# A helical minibinder against a Pam3 gp18 domain protein

The starting design is a 64-residue minibinder that lays two helices against a cyanophage baseplate Pam3 plug gp18 domain-containing protein from Planctomycetota.

Target: MELIPLTSDGSRKVVVTTDAGILTFKTYYMTLIKSWLCDIEDADGVALVTGLNLVIAVDNLLKGRNVLKNHILRVISENNTENNTSKSLGNKCFLILASNDEYIPPIYSEVA

Starting binder: MSKKEEIEERIKYRKFYIEILEKAIKMYKELEKKSPNAKEKRKHYERMKRRAKRKLKKYEEENQ

Helix 1 covers the target's hydrophobic strand residues Ile76, Phe94 and Ile96, reaching its N-terminus and C-terminal loop. Helix 2 meets the target's Gly90 to Phe94, Glu78 and Asn79. All structures, and all judgments of whether an edit helps binding, are computed rather than measured. Each variant edits the current lead, initially the starting binder.

## Along helix 1 and its neighbours

The first variant changes glutamate 9 to asparagine, arginine 10 to glutamine, lysine 23 to glutamine and asparagine 37 to glycine. Its predicted hold is far looser, and it cannot be placed reliably. Of these four, only Lys23 had substantial contacts, with target Met1 and Leu3, making it a suspect.

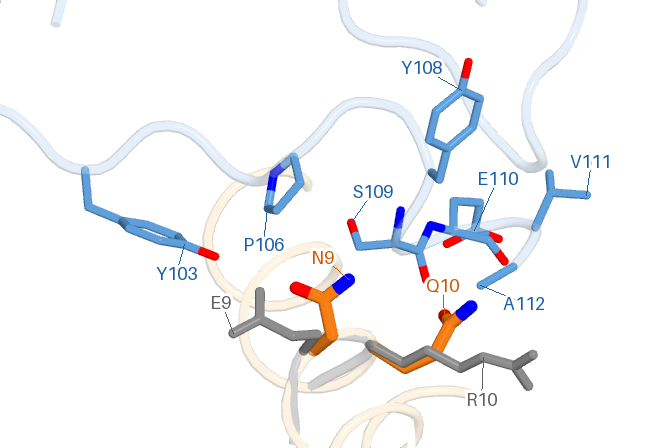
Glutamate 9 to asparagine and arginine 10 to glutamine, overlaid on the earlier pose near target Tyr103, Pro106 and Glu110, with old side chains gray, new ones orange and target residues blue. Here and below, any dashes link polar atoms that lie close in one sampled model; the text follows the consensus of the predictions, so the two can differ.

Our model estimates that isoleucine 20 to valine with histidine 44 to arginine boosts binding. Valine keeps target Phe94 and Ile96 but gives up Met1 and Ile76. Arginine hydrogen-bonds to target Asn91, which histidine only brushed. That bond or an easier fit could explain the gain. This becomes the current lead.

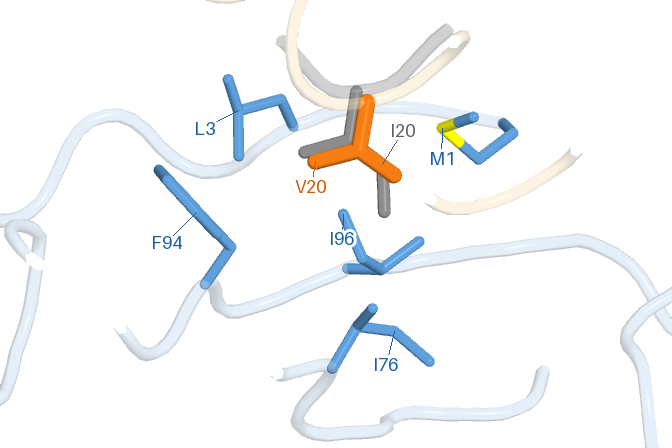
Isoleucine 20 to valine among target Met1, Ile76, Phe94 and Ile96.

With glutamate 6 to aspartate and arginine 10 to glutamate, the binder likely ranks below the current lead. Position 6 stays peripheral. Position 10 still touches target Tyr108 but loses its hydrogen bond there, and a negative charge may sit poorly near target Glu110.

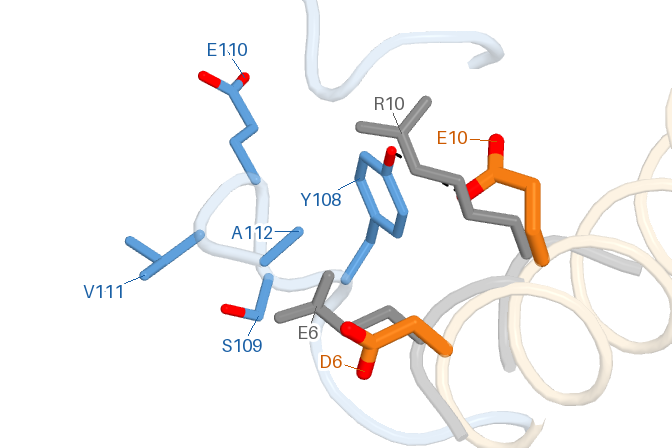
Arginine 10 to glutamate and glutamate 6 to aspartate beside target Tyr108, Glu110 and Val111.

Next come arginine 14 to leucine and alanine 24 to lysine. The predicted outcome is a steep decline, with no dependable pose. Leucine cannot reproduce arginine's salt bridge to target Glu78 or hydrogen bond to Asn79, and lysine may crowd the space by target Leu3.

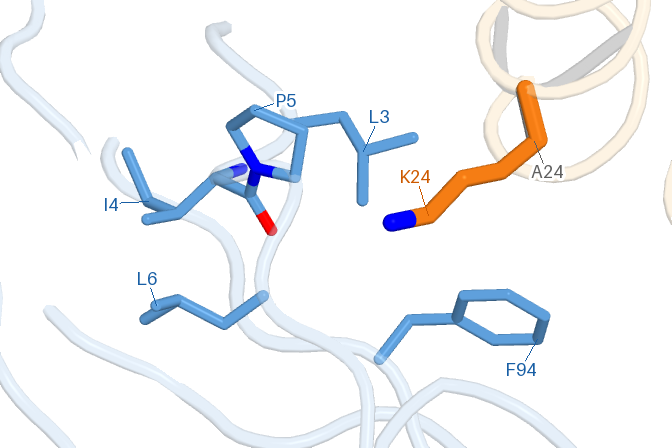
Alanine 24 to lysine, overlaid on the earlier pose near target Leu3, Pro5 and Phe94.

The binder bearing leucine 21 to methionine and lysine 23 to tryptophan is predicted to badly underperform the current lead. Its placement is uncertain. Leu21 rested on target Phe94, while Lys23 lay along target Met1 and Leu3 and hydrogen-bonded to the Met1 backbone. A bulky ring may be unable to do both of lysine's jobs.

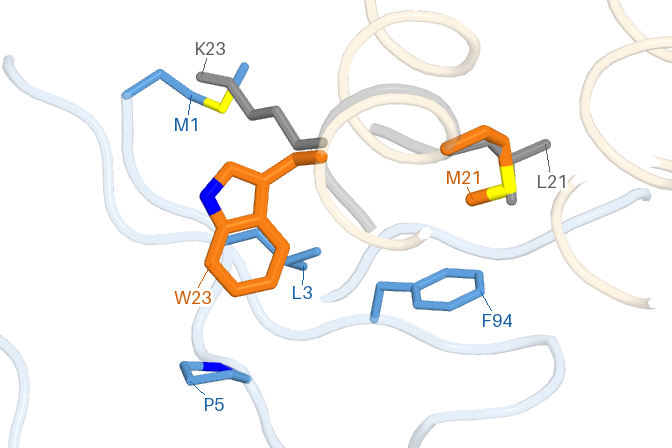
Lysine 23 to tryptophan and leucine 21 to methionine near target Met1, Leu3 and Phe94.

Against the target, methionine 27 to tryptophan with tyrosine 45 to serine makes for a much worse predicted binder. Position 27 shifts from target Leu3 to Pro5. Serine is too short to retain tyrosine's hydrogen bond to the target's Gly90 backbone and only grazes Phe94. Binder Tyr28 picks up that bond, apparently without compensating.

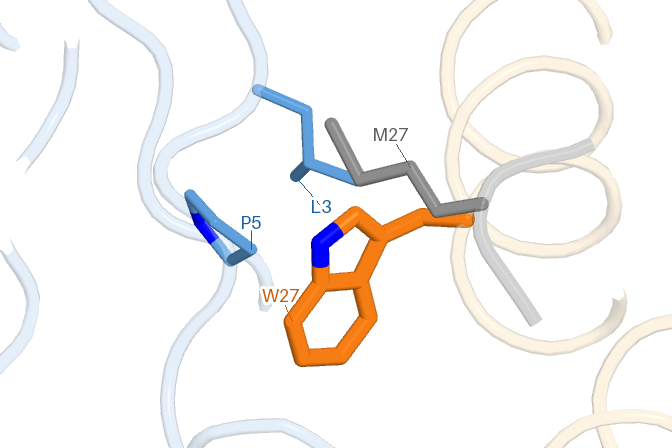
Methionine 27 to tryptophan beside target Leu3 and Pro5.

## The central patch and C-terminal loop

The next edits are phenylalanine 16 to isoleucine and tyrosine 17 to leucine. The predicted hold is far tighter. Isoleucine keeps target Met1, Ile76 and Ile104 but releases Pro105. Leucine trades target Ser77 for Ile76 while keeping Glu78 and Phe94, and binder Glu9 gains a hydrogen bond to target Tyr103. Compact aliphatic side chains may seat the helix better than two rings. Both are carried forward.

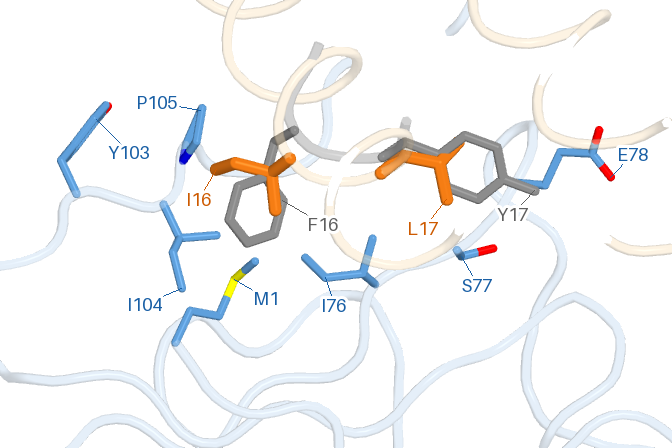
Phenylalanine 16 to isoleucine and tyrosine 17 to leucine near target Met1, Ile76, Glu78 and Ile104.

Our model estimates that glutamate 9 to isoleucine, lysine 12 to alanine, arginine 14 to lysine and arginine 44 to histidine together improve binding. Positions 9 and 12 leave target Tyr103, offering nonpolar surfaces to Pro106 and Pro105 respectively. Lys14 preserves a salt bridge to target Glu110 and adds a hydrogen bond to Asn79. Arg44 had lost steady contact, whereas the restored histidine bonds to target Asn91 and its backbone. Credit cannot be divided, and all four enter the current lead.

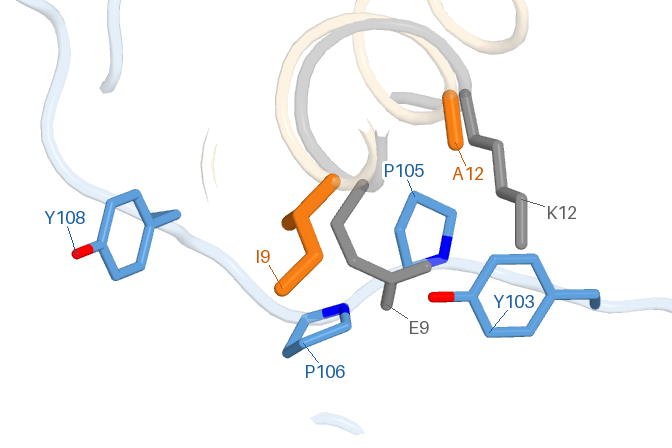
Glutamate 9 to isoleucine and lysine 12 to alanine by target Tyr103, Pro105 and Pro106.

With leucine 17 to methionine and methionine 48 to phenylalanine, the binder likely ranks far below the current lead. Position 17 exchanges target Glu78 for Ser77, and position 48 keeps target Glu78, Lys92 and Phe94. Such modest contact changes do not explain the drop.

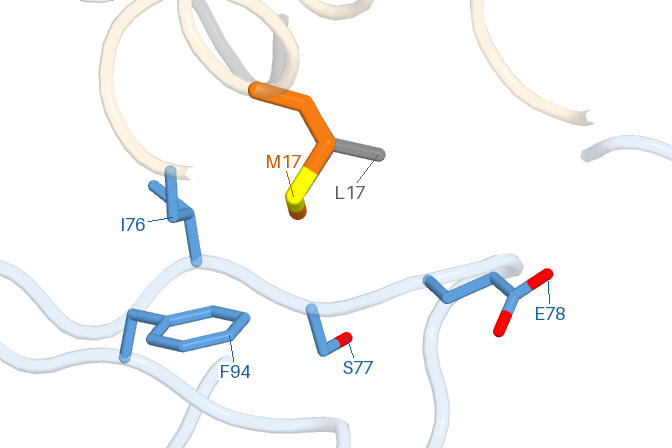
Leucine 17 to methionine near target Ile76, Ser77, Glu78 and Phe94.

Another variant combines isoleucine 16 to valine, lysine 23 to alanine, tyrosine 45 to proline and methionine 48 to isoleucine. The computed outcome is a large decline. Valine adds target Met1 and Pro105, but alanine loses Met1 and isoleucine loses Phe94. Proline abandons the target's Gly90 and Phe94 and may also distort helix 2.

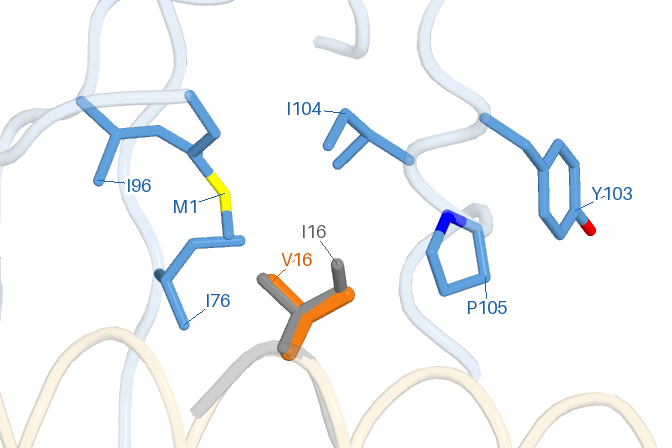
Isoleucine 16 to valine near target Met1, Ile76 and Pro105.

The binder bearing arginine 10 to lysine, lysine 14 to tyrosine, leucine 17 to alanine and methionine 48 to alanine is expected to fall far short of the current lead. No convincing pose emerges. The alanines remove side chains that covered target Phe94, plausibly hollowing the interface, and tyrosine cannot form Lys14's salt bridge to target Glu110.

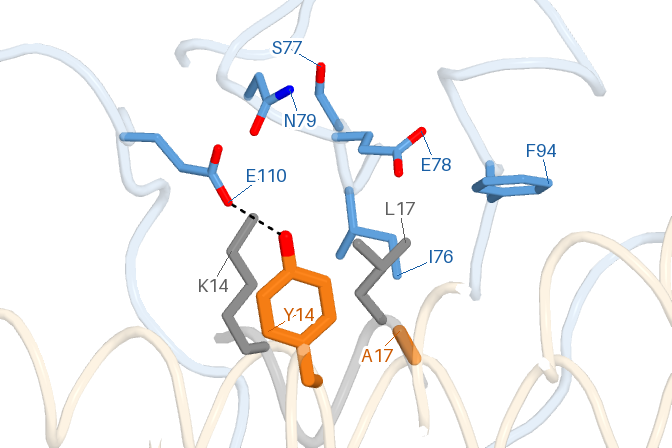
Leucine 17 to alanine and lysine 14 to tyrosine near target Ile76, Asn79, Phe94 and Glu110.

## The polar rim and adjoining hydrophobic surface

Against the target, arginine 51 to lysine with tyrosine 59 to serine gives a much poorer predicted binder. Lysine keeps the charge but not the salt bridge to target Glu78, and serine loses the hydrogen bond to target Glu110. Both contacts may depend on reach.

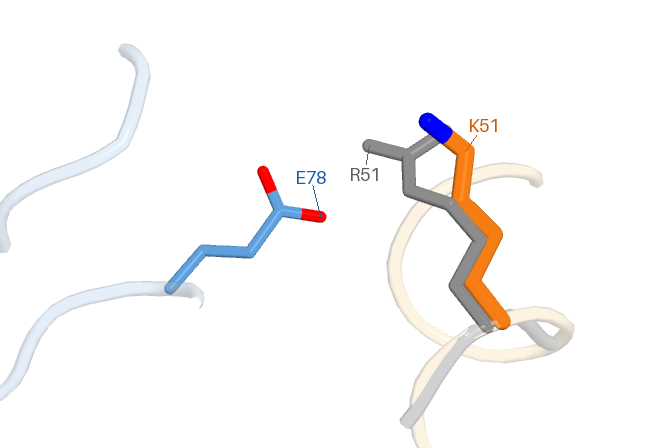
Arginine 51 to lysine beside target Glu78.

The next variant changes isoleucine 9 to glutamate, arginine 10 to glutamate, leucine 17 to phenylalanine and methionine 27 to glutamate. Its predicted hold is looser. Glu9 regains target Tyr103, and Phe17 keeps leucine's partners while adding target Ser77. However, Glu10 loses the bond to the target's Ser109 backbone, and Glu27 loses Leu3. Added negative charge may also disagree with this acidic target surface.

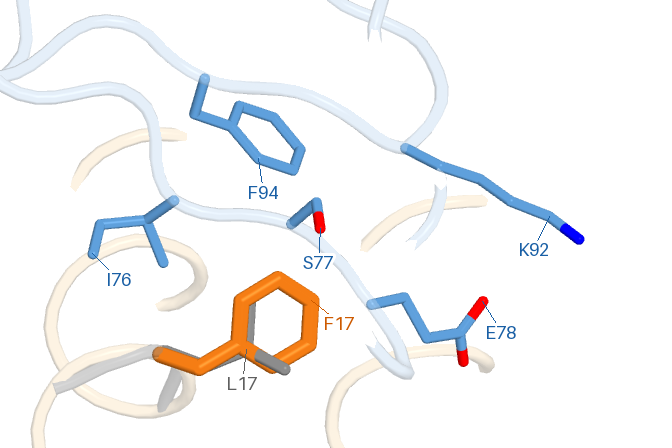
Leucine 17 to phenylalanine near target Ile76, Ser77, Glu78 and Phe94.

Our model estimates that tyrosine 45 to methionine with arginine 51 to glutamate diminishes binding. Methionine covers target Phe94 and Asn91 but loses the Gly90 hydrogen bond, and glutamate breaks the bridge to target Glu78. This charge reversal costs less than the variant with Lys51 and Ser59, hinting that Ser59 contributed to that larger drop.

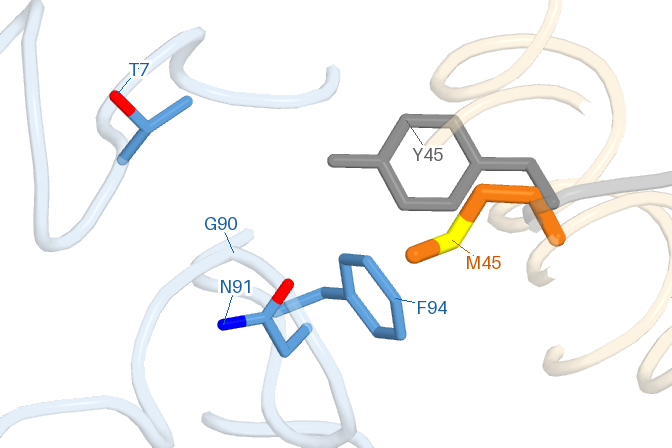
Tyrosine 45 to methionine near target Gly90, Asn91 and Phe94.

With alanine 12 to isoleucine and alanine 24 to serine, the binder likely ranks below the current lead. Isoleucine adds target Tyr103 to Pro105, while binder Ile9 slips from target Pro106 to Pro105. Serine brings a polar group near target Leu3 and Phe94. A shifted helix or poorly accommodated hydroxyl could be responsible.

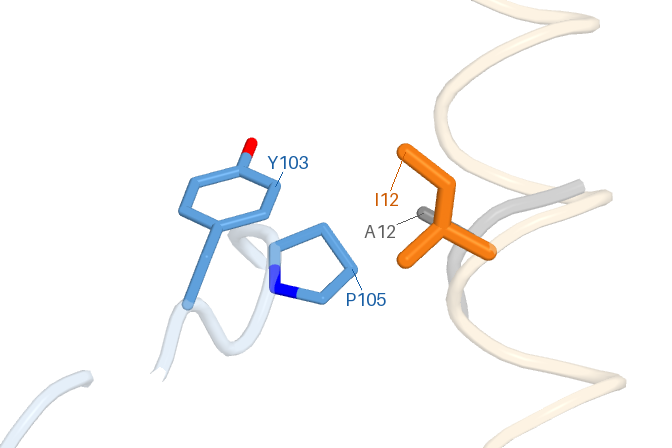
Alanine 12 to isoleucine beside target Tyr103 and Pro105.

Now come leucine 17 to lysine and lysine 23 to leucine. The predicted outcome is a severe decline, without a trustworthy pose. The exchange would put a charge between target Ile76 and Phe94, where burial is probably costly, and remove the amine that bonded to the target's Met1 backbone.

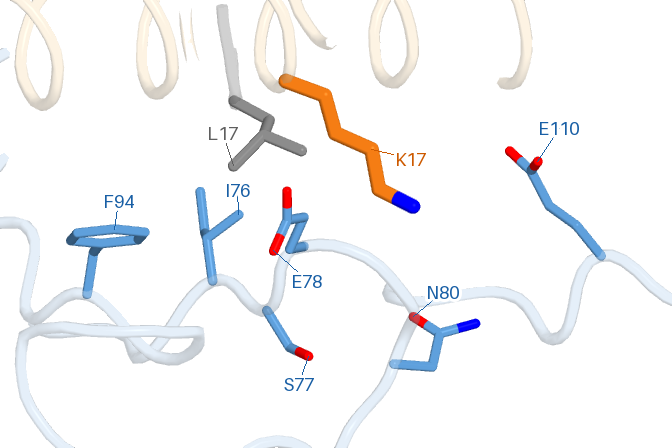
Leucine 17 to lysine near target Ile76, Glu78 and Phe94.

The binder bearing isoleucine 9 to aspartate, isoleucine 16 to phenylalanine, leucine 21 to methionine and tyrosine 45 to valine is predicted to greatly underperform the current lead. Phe16 touches more of the target, including Ile96 and Ile104, and Met21 keeps target Phe94. But Asp9 only skims target Pro106, and Val45 loses the Gly90 bond and most contact with Phe94. Broader contact at one position does not rescue the set.

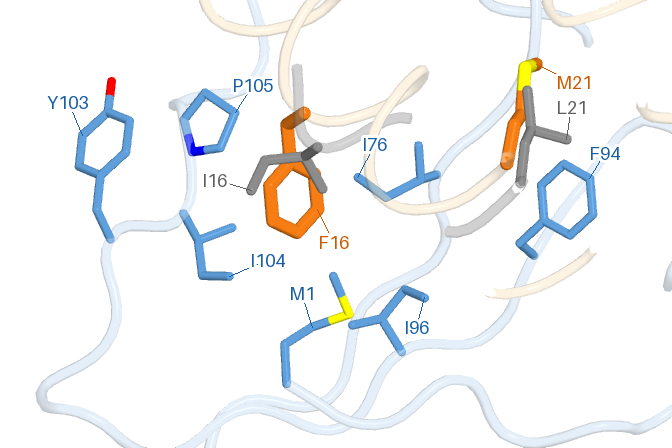
Isoleucine 16 to phenylalanine and leucine 21 to methionine near target Ile76, Phe94, Ile96 and Ile104.

## The whole interface

The best design is the eighth variant, predicted to bind far better than the start, with a confidently modelled interface. It differs from the start at Ile9, Ala12, Lys14, Ile16, Leu17 and Val20.

Final binder: MSKKEEIEIRIAYKKILIEVLEKAIKMYKELEKKSPNAKEKRKHYERMKRRAKRKLKKYEEENQ

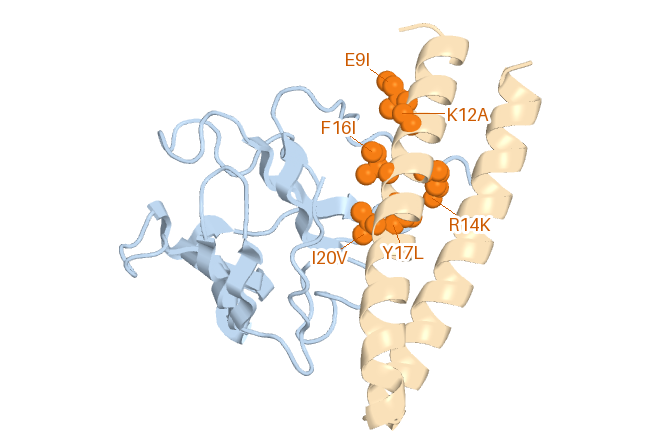
The final complex, with the target pale blue, the binder pale orange and side chains that differ from the start as orange spheres.

No variant isolates one edit, so these preferences are inferences. Over target Ile76 and Phe94, the predictions favor compact aliphatic side chains at binder Ile16, Leu17, Val20 and Leu21, with flexible Met48 alongside. By target Pro105 and Pro106, they favor nonpolar Ala12 and Ile9.

Around this core, they favor side chains that combine packing with a hydrogen bond to the target backbone: Tyr45 to Gly90, Lys23 to Met1, Arg10 to Ser109 and the untested Tyr13 to Ser77. The target's Glu78 and Glu110 appear to suit long positive partners, binder Arg51 and Lys14, with Tyr59 also bonding to Glu110 and His44 to target Asn91.

The predictions argue against replacing binder Lys23 or Tyr45, placing glutamate at 10 or 51, and hollowing out or charging position 17. Extra bulk alone brings no dependable predicted gain.